# Side-chain edits in a nanobody against a bacterial phage-related protein

A methionine on a helix of the target, a bacterial phage-related protein, lies at the center of the site, where framework residues and all three binding loops (CDRs) of the starting nanobody converge. All structures and outcomes here are computed predictions, with no laboratory measurement behind them.

Target sequence: MGDSRKRLKEFPKDVQVTMGGALMIAQYGGMADNVKPLKGFGSGVFEIVDRYDKNAYRLVYAVQIGEQIYVLHAFQKKSKQGISTPKADLDLIKRRYKDAQEAAKHDR

Starting nanobody: EVQLVESGGGLVQPGGSLTLSCAASGSDFSFYDMAWYRQAPGKKRELVAGIMTVGYTLYMDSVKGRFTISRDNAKNSVYLQMNSLRAEDTAVYYCAAMKLDFVVKTYWGQGTLVTVSS

Modelled complex:
């Protein structure tokens, strides 16, 4: 959603491959080893985490909206900070999750 | 929209080989990550192998060493070479094209049946 495709394309190639593989597995209800549920969103929102060259890269996706996977956000977290997802990124994910739910209602 | 047409399915003996082909039309093939999925009777569809736009491949453990996925962007085609086939490989095989955008868009072919039986 929004700029997630652009951000993902700016990640290192190896990170893009890891993210793409996780999404391929998710297409049929599977879960890649580097995927975990995102706290605070119930059972339908997940994040892919890949560490590469001192950085953590994250992609957040939703699966239980219609028949499609919605990519809500993709971002990089530098090693200087922090265990939890920054508030600004969480607020963006929350807004985009709501937008994805609305889009799925009108996708008829 | 991309349209996908699979071919090459059929009846083969255990230990045999088949090559599945998937031809794409209607869009620039080079933008799509491609994959083969399969669905056995009474089972959910499952990933078999994937090949990304950048050429990287992945395989599920059940087919590693036996199956090879490849793509030819000039021919807008994806192939699945299946060797050392087993009865449990019996399924309808589906070609999938995936475009990573703000939603993962997946386009499916109609499927081709592979039966591995004596």
């Amino acid at each position: 959603m929004g700029d997630s495709r652009k951000r993902l394309k700016e990640f290192p190639k190896d990170v893009q491959v890891t993210m793409g593989g996780a999404l391929m597995i998710a297409q049929y209800g599977g879960m890649a080893d580097n995927v975990k549920p995102l706290k605070g969103f119930g059972s339908g929102v997940f994040e892919i985490v890949d560490r590469y060259d001192k950085n953590a890269y994250r992609l957040v996706y939703a699966v239980q909206i219609g028949e499609q996977i919605y990519v809500l956000h993709a971002f990089q977290k530098k090693s200087k900070q922090g265990i939890s997802t920054p508030k600004a990124d969480l607020d963006l994910i929350k807004r985009r999750y709501k937008d994805a739910q609305e889009a799925a209602k009108h996708d008829r | 929209e991309v349209q996908l047409v699979e071919s090459g399915g059929g009846l083969v003996q255990p230990g045999g080989s088949l090559t599945l082909s998937c031809a794409a039309s209607g869009s620039d093939f080079s933008f799509y990550d491609m994959a083969w999925y399969r669905q056995a009777p009474g089972k959910k569809r499952e990933l078999v192998a994937g090949i990304m736009t950048v050429g990287y491949t992945l395989y599920m453990d059940s087919v590693k060493g036996r199956f090879t996925i490849s793509r030819d962007n000039a021919k807008n085609s994806v192939y699945l070479q299946m060797n050392s086939l087993r009865a449990e490989d019996t399924a309808v095989y589906y070609c999938a094209a995936m475009k990573l955008d703000f939603v993962v868009k997946t386009y499916w072919g109609q499927g081709t049946l592979v039966t591995v039986s004596s």

Numbering is sequential along each chain and follows no antibody scheme. The central methionine is target Met24. The binder's CDR2 lies along the same helix near Lys13 and Val17, while CDR3 passes target Arg5 and pairs with the strand containing Ile69 and Val71. Each variant is made from the best design so far and compared with it.

## D101Y

D101Y, in CDR3, is predicted to be neutral. Asp101 rests against target Arg5, whereas tyrosine also reaches Leu8, Met19, Gly20 and Leu23 and hydrogen bonds to the backbone of Gln16 and Gly20. Binder Leu100 gains helix contacts too, but Asp33 and Met98 leave target Met24, and Phe102 loses its backbone bond to target Met1. These changes may cancel, and the edit is not kept.

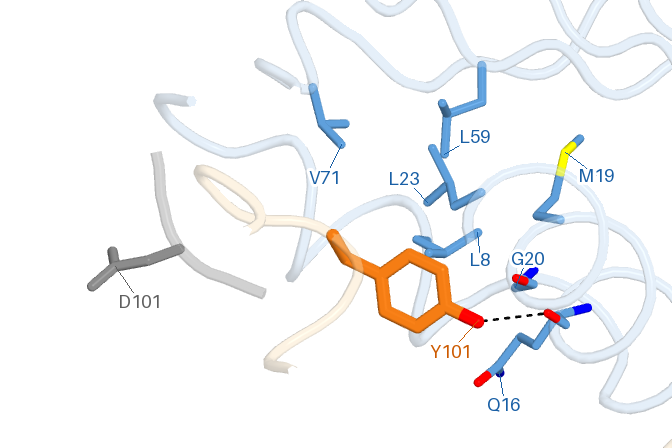
D101Y near target Leu8, Gln16, Met19, Gly20 and Leu23, with the old side chain gray, the new one orange and target residues blue. Throughout, dashed lines are the polar contacts of just the one model drawn; only those that persist from model to model count as bonds in the text.

## F102V

F102V, at the next CDR3 position, is expected neither to help nor to hurt. Phe102 forms backbone hydrogen bonds with target Met1 and Val71, while the smaller valine simply lies against Met1. The contacts do not explain why losing these bonds is tolerated. Phenylalanine stays.

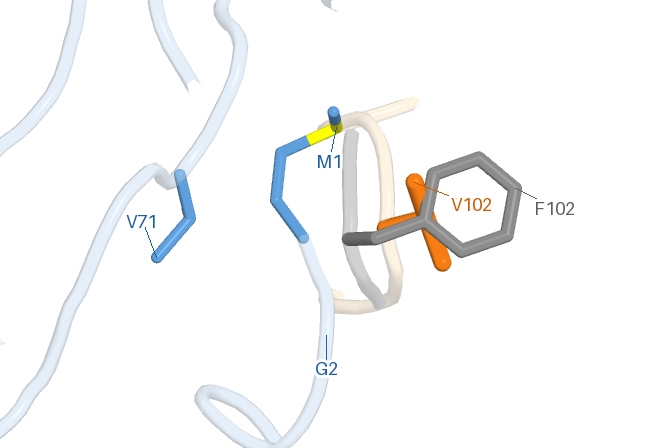
F102V beside target Met1, Gly2 and Val71.

## V103I

V103I, in CDR3, is predicted to be neutral and is not retained. Both branched side chains sit against Gln68 and Tyr70 on the target strand, so the extra carbon finds no new partner. The bond from binder Phe102 to target Met1 disappears, again without evident cost.

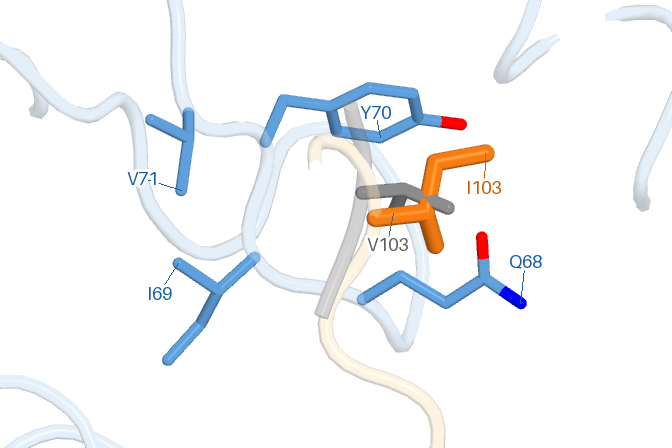
V103I along the target strand from Gln68 to Val71.

## F102M

F102M leaves predicted binding about the same. Like valine, the flexible methionine touches target Met1 and gives up the backbone bonds to Met1 and Val71. An aromatic ring appears dispensable here, and the starting nanobody remains the best design so far.

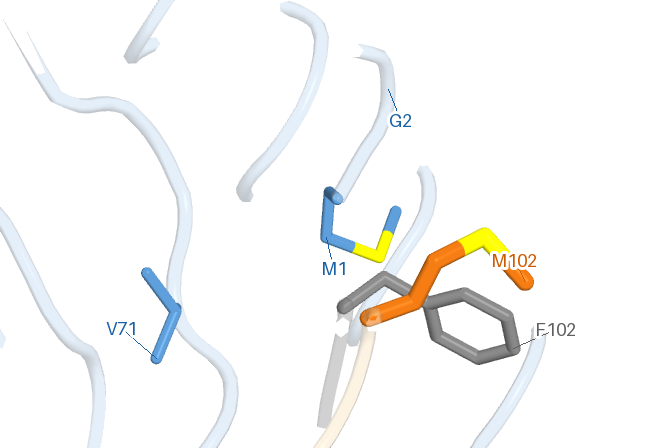
F102M with target Met1, Gly2 and Val71.

## G50I

G50I, in CDR2, is predicted to be deleterious and is dropped. Gly50 only grazes target Met24, and with isoleucine the nanobody cannot be placed reliably on the target. A branched side chain may crowd the helix, although the uncertain geometry cannot confirm this.

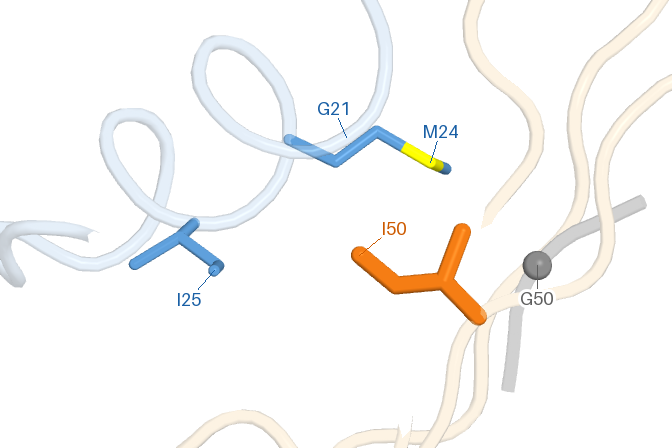
G50I near target Gly21, Met24 and Ile25.

## L100I

L100I, in CDR3, is predicted to strengthen binding and is carried forward. Isoleucine preserves leucine's backbone hydrogen bond to target Arg5 and its packing against Leu23, but not its contact with Leu8. Binder Asp33 also leaves target Met24, and Phe102 loses its bond to target Met1. The contacts do not account for the gain; branching closer to the backbone may suit the loop's shape.

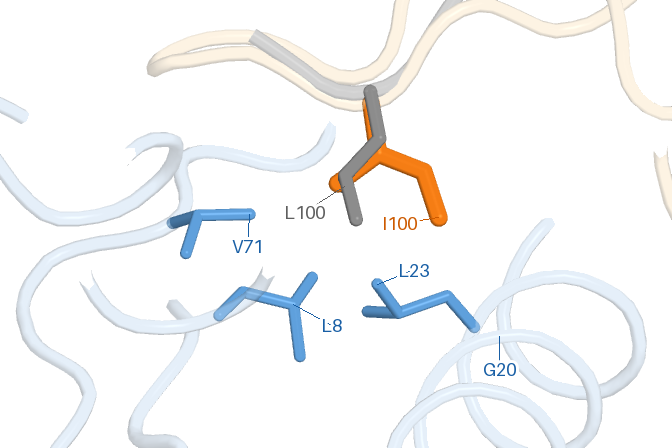
L100I among target Leu8, Gly20, Leu23 and Val71.

## D101Q

D101Q, added to the L100I design, is predicted to be neutral. Aspartate and glutamine both make only glancing contact with target Arg5 and Val71. This suggests that the negative charge contributes little despite the nearby arginine. Asp101 is retained.

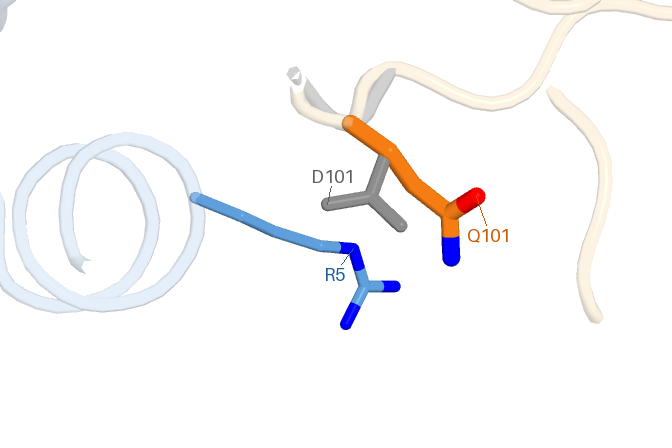
D101Q next to target Arg5.

## G50I with Ile100 present

G50I, now combined with Ile100, gives a far poorer predicted binder and is discarded. Glycine again sits at the very edge of contact with target Met24, and isoleucine again leaves the binding geometry unresolved. A loss in both backgrounds is consistent with too little room at this position.

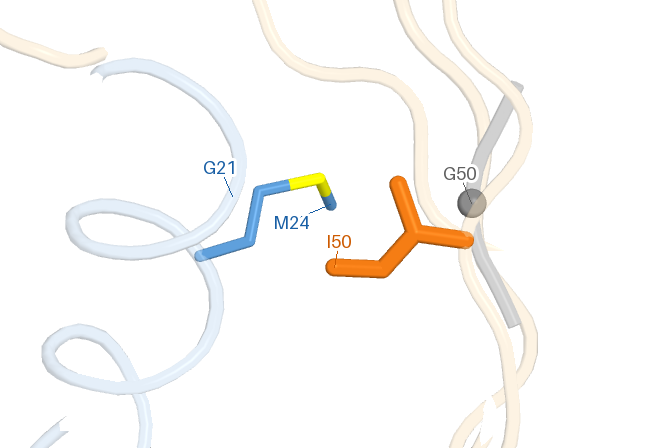
G50I in the Ile100 background, near target Gly21 and Met24.

## V54F

V54F, in CDR2, is predicted to be beneficial. In the best design so far, Val54 has no persistent partner, whereas phenylalanine lies across target Lys13, Gln16 and Val17. The ring plausibly covers both the valine and the nonpolar stems of the two polar side chains. Elsewhere, binder Tyr37, Leu58 and Ile100 gain contact with target Met24, Val17 and Leu8, respectively, while Val104 leaves target Leu23. The edit is carried forward with L100I.

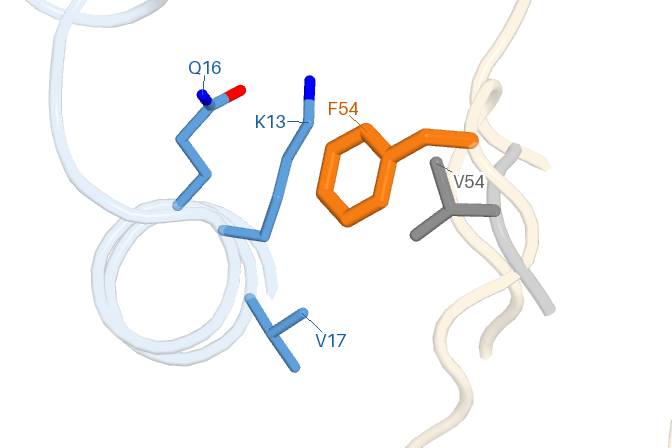
V54F beside target Lys13, Gln16 and Val17.

## M52L

M52L, also in CDR2, is expected to hurt binding, so methionine stays. Both residues contact target Val17, which leaves the loss unexplained. One possibility is that unbranched methionine adapts to the helix surface more readily than the forked end of leucine.

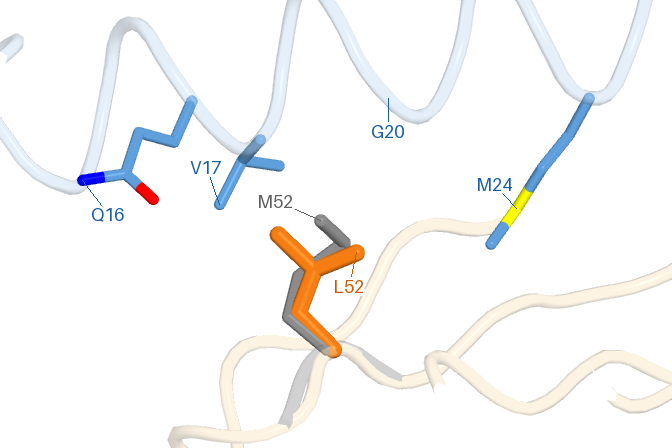
M52L facing target Gln16, Val17, Gly20 and Met24.

## G50A

G50A is predicted to weaken binding and is not kept. Alanine presses against target Met24, which glycine only skims, and binder Met98 gains target Gln27. However, binder Ala35 loses Met24 and Ile100 loses target Leu8. Even a methyl group seems enough to disturb the surrounding fit, in line with the isoleucine variants.

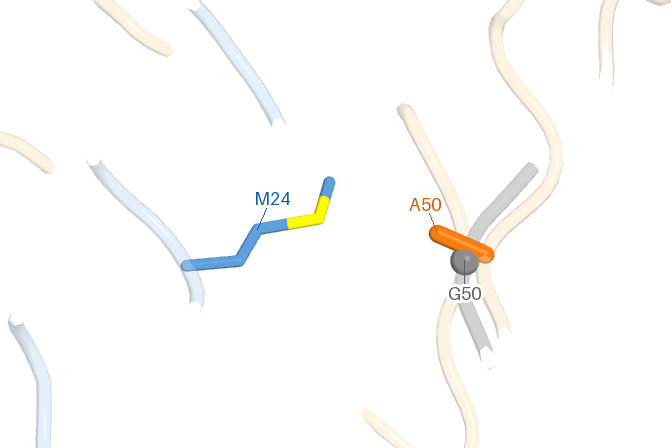
G50A next to target Met24.

## F54E

F54E yields a poorer predicted binder. Glutamate forms a salt bridge with target Lys9 but gives up the ring's packing across Lys13, Gln16 and Val17. A charge pair that competes with water probably cannot replace that covered surface. Phe54 remains.

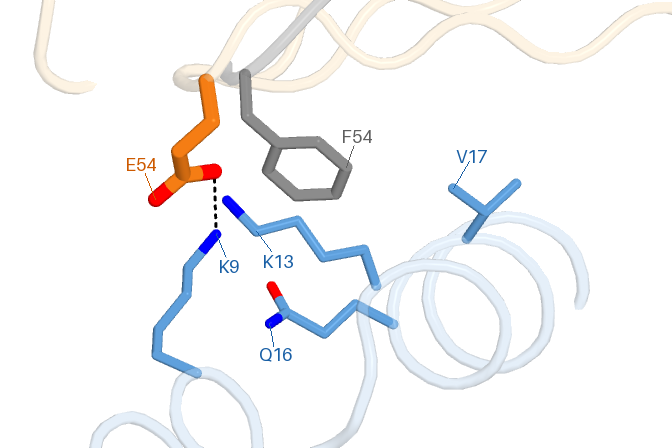
F54E with target Lys9, Lys13, Gln16 and Val17.

## K99Y

K99Y, in CDR3, is expected to help. Lys99 scarcely reaches target Arg5, while tyrosine both lies against it and hydrogen bonds to it. Binder Met98 also gains contact with target Leu23. The benefit may come from replacing a like charge near the arginine with an uncharged ring capable of polar bonding. The best design so far now carries V54F, K99Y and L100I.

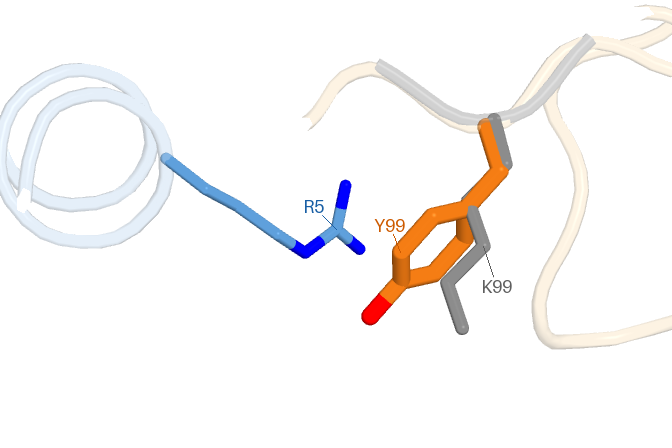
K99Y beside target Arg5.

## T53N

T53N, in CDR2, is predicted to be neutral and is left out. Asparagine turns threonine's marginal contact with target Lys9 into a hydrogen bond. At the rim of an interface, such a bond may do little more than replace bonds to water.

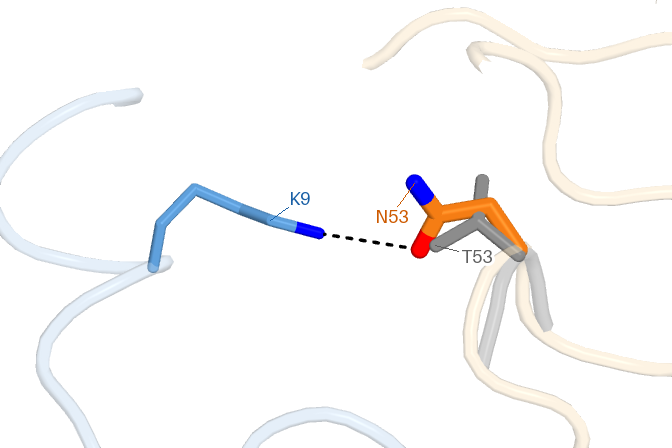
T53N near target Lys9.

## Y56F

Y56F, further along CDR2, makes no clear difference to predicted binding. Either ring rests on target Lys13 and Val17, suggesting that the hydroxyl adds little to this contact. Tyr56 is retained.

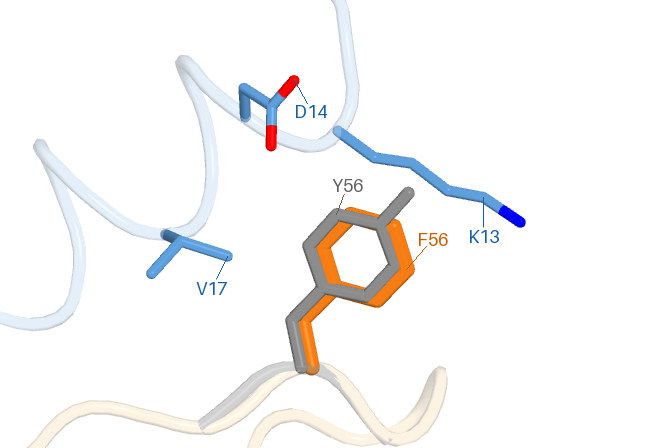
Y56F alongside target Lys13, Asp14 and Val17.

## F54L

F54L is predicted to be deleterious. Leucine keeps the contact with target Lys13 but loses Gln16 and Val17, and binder Leu58 also parts from Val17. Binder Met52 gains target Gly20 and Met24, apparently without compensating. Hydrophobicity alone seems insufficient at position 54, and the broader phenylalanine stays.

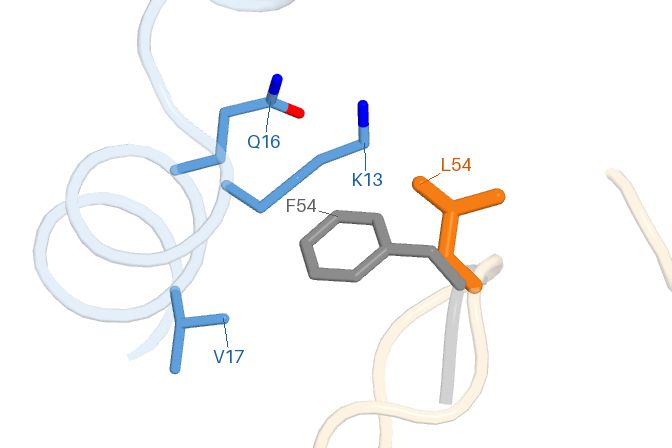
F54L near target Lys13, Gln16 and Val17.

## D101F

D101F is predicted to weaken binding and is dropped. Asp101 lightly brushes target Met1, Arg5 and Val71, whereas phenylalanine settles against Arg5. Target Leu23 gains binder Val104 but loses Met98, and binder Phe102 leaves target Asp99 and Ala100. The ring may unsettle this version of CDR3, but tyrosine is tolerated in the starting design, so size alone is an incomplete explanation.

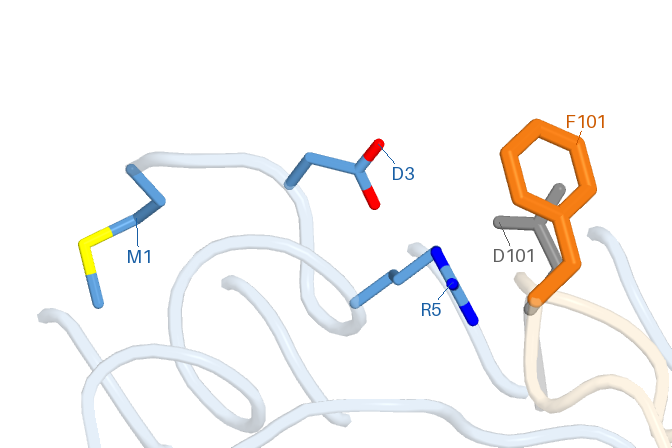
D101F with target Met1, Asp3 and Arg5.

## F102R

F102R is predicted to be neutral and is not adopted. Arginine retains the contact with target Met1 and the backbone bond to Val71, but lacks the ring's packing against Tyr70, Asp99 and Ala100. Target Leu23 again trades binder Met98 for Val104. Position 102 thus appears permissive, and the similar contact losses in D101F are unlikely to explain that variant's outcome by themselves.

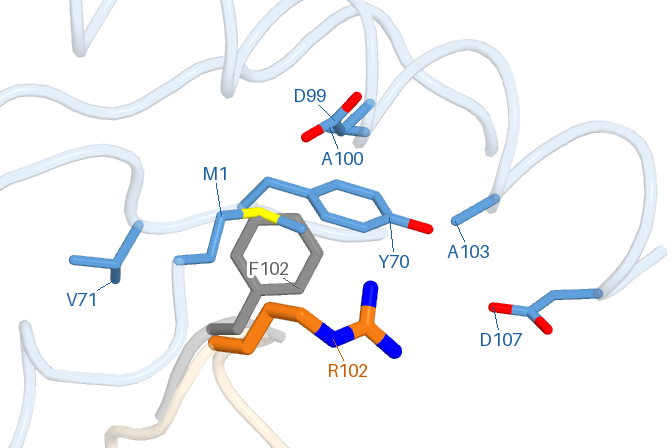
F102R among target Met1, Tyr70, Val71, Asp99 and Ala100.

## Y99S

Y99S gives a poorer predicted binder, and tyrosine is kept. Serine has no lasting target contact, so the packing and hydrogen bond with Arg5 both vanish. Binder Met98 and Ile100 also lose target Leu23 and Leu8, respectively. Since serine is uncharged too, tyrosine's advantage probably involves its reach and ring surface, beyond removal of the lysine charge.

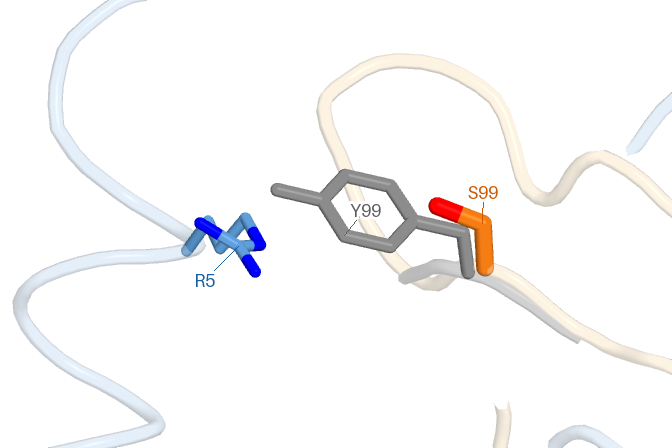
Y99S next to target Arg5.

## V54F, K99Y and L100I together

The best design overall combines V54F, K99Y and L100I. It is a far better predicted binder than the starting nanobody, and its interface is modelled with confidence.

Final nanobody: EVQLVESGGGLVQPGGSLTLSCAASGSDFSFYDMAWYRQAPGKKRELVAGIMTFGYTLYMDSVKGRFTISRDNAKNSVYLQMNSLRAEDTAVYYCAAMYIDFVVKTYWGQGTLVTVSS

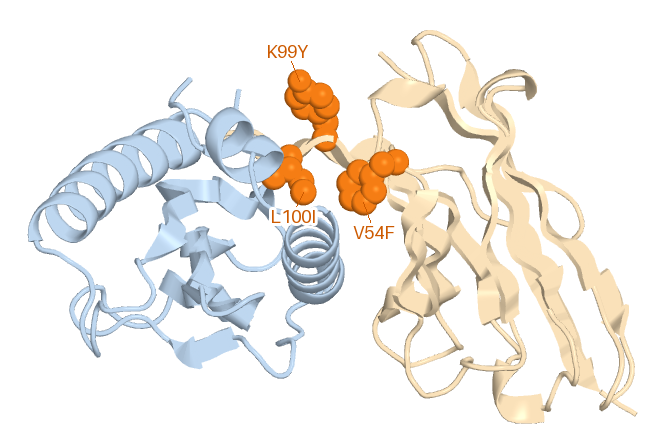
The final complex, with the target pale blue, the binder pale orange and the V54F, K99Y and L100I side chains as orange spheres.

## What the predictions favor

The modelled interface rests on a helix face and a strand edge. Binder Ala35, Tyr37, Leu47 and Met98 surround target Met24, while Arg45, Thr106 and Trp108 engage the neighboring Gln27 and Tyr28 region. Binder Phe102 and Val104 pair through their backbones with target Val71 and Ile69.

On that base, the predictions favor a broad aromatic side chain at binder position 54 to span target Lys13, Gln16 and Val17. They prefer tyrosine at 99 against target Arg5, isoleucine over leucine at 100 beside target Leu8 and Leu23, and methionine over leucine at 52 against target Val17. Glycine is favored at 50, apparently because it leaves room for target Met24.

They disfavor alanine or isoleucine at binder position 50, smaller aliphatic or acidic residues at 54, lysine or serine at 99, and phenylalanine at 101. The edits tried at 53, 56, 102 and 103 make little difference. An added hydrogen bond or salt bridge does not by itself improve predicted binding to this target, so each new contact is best weighed against the packing it displaces.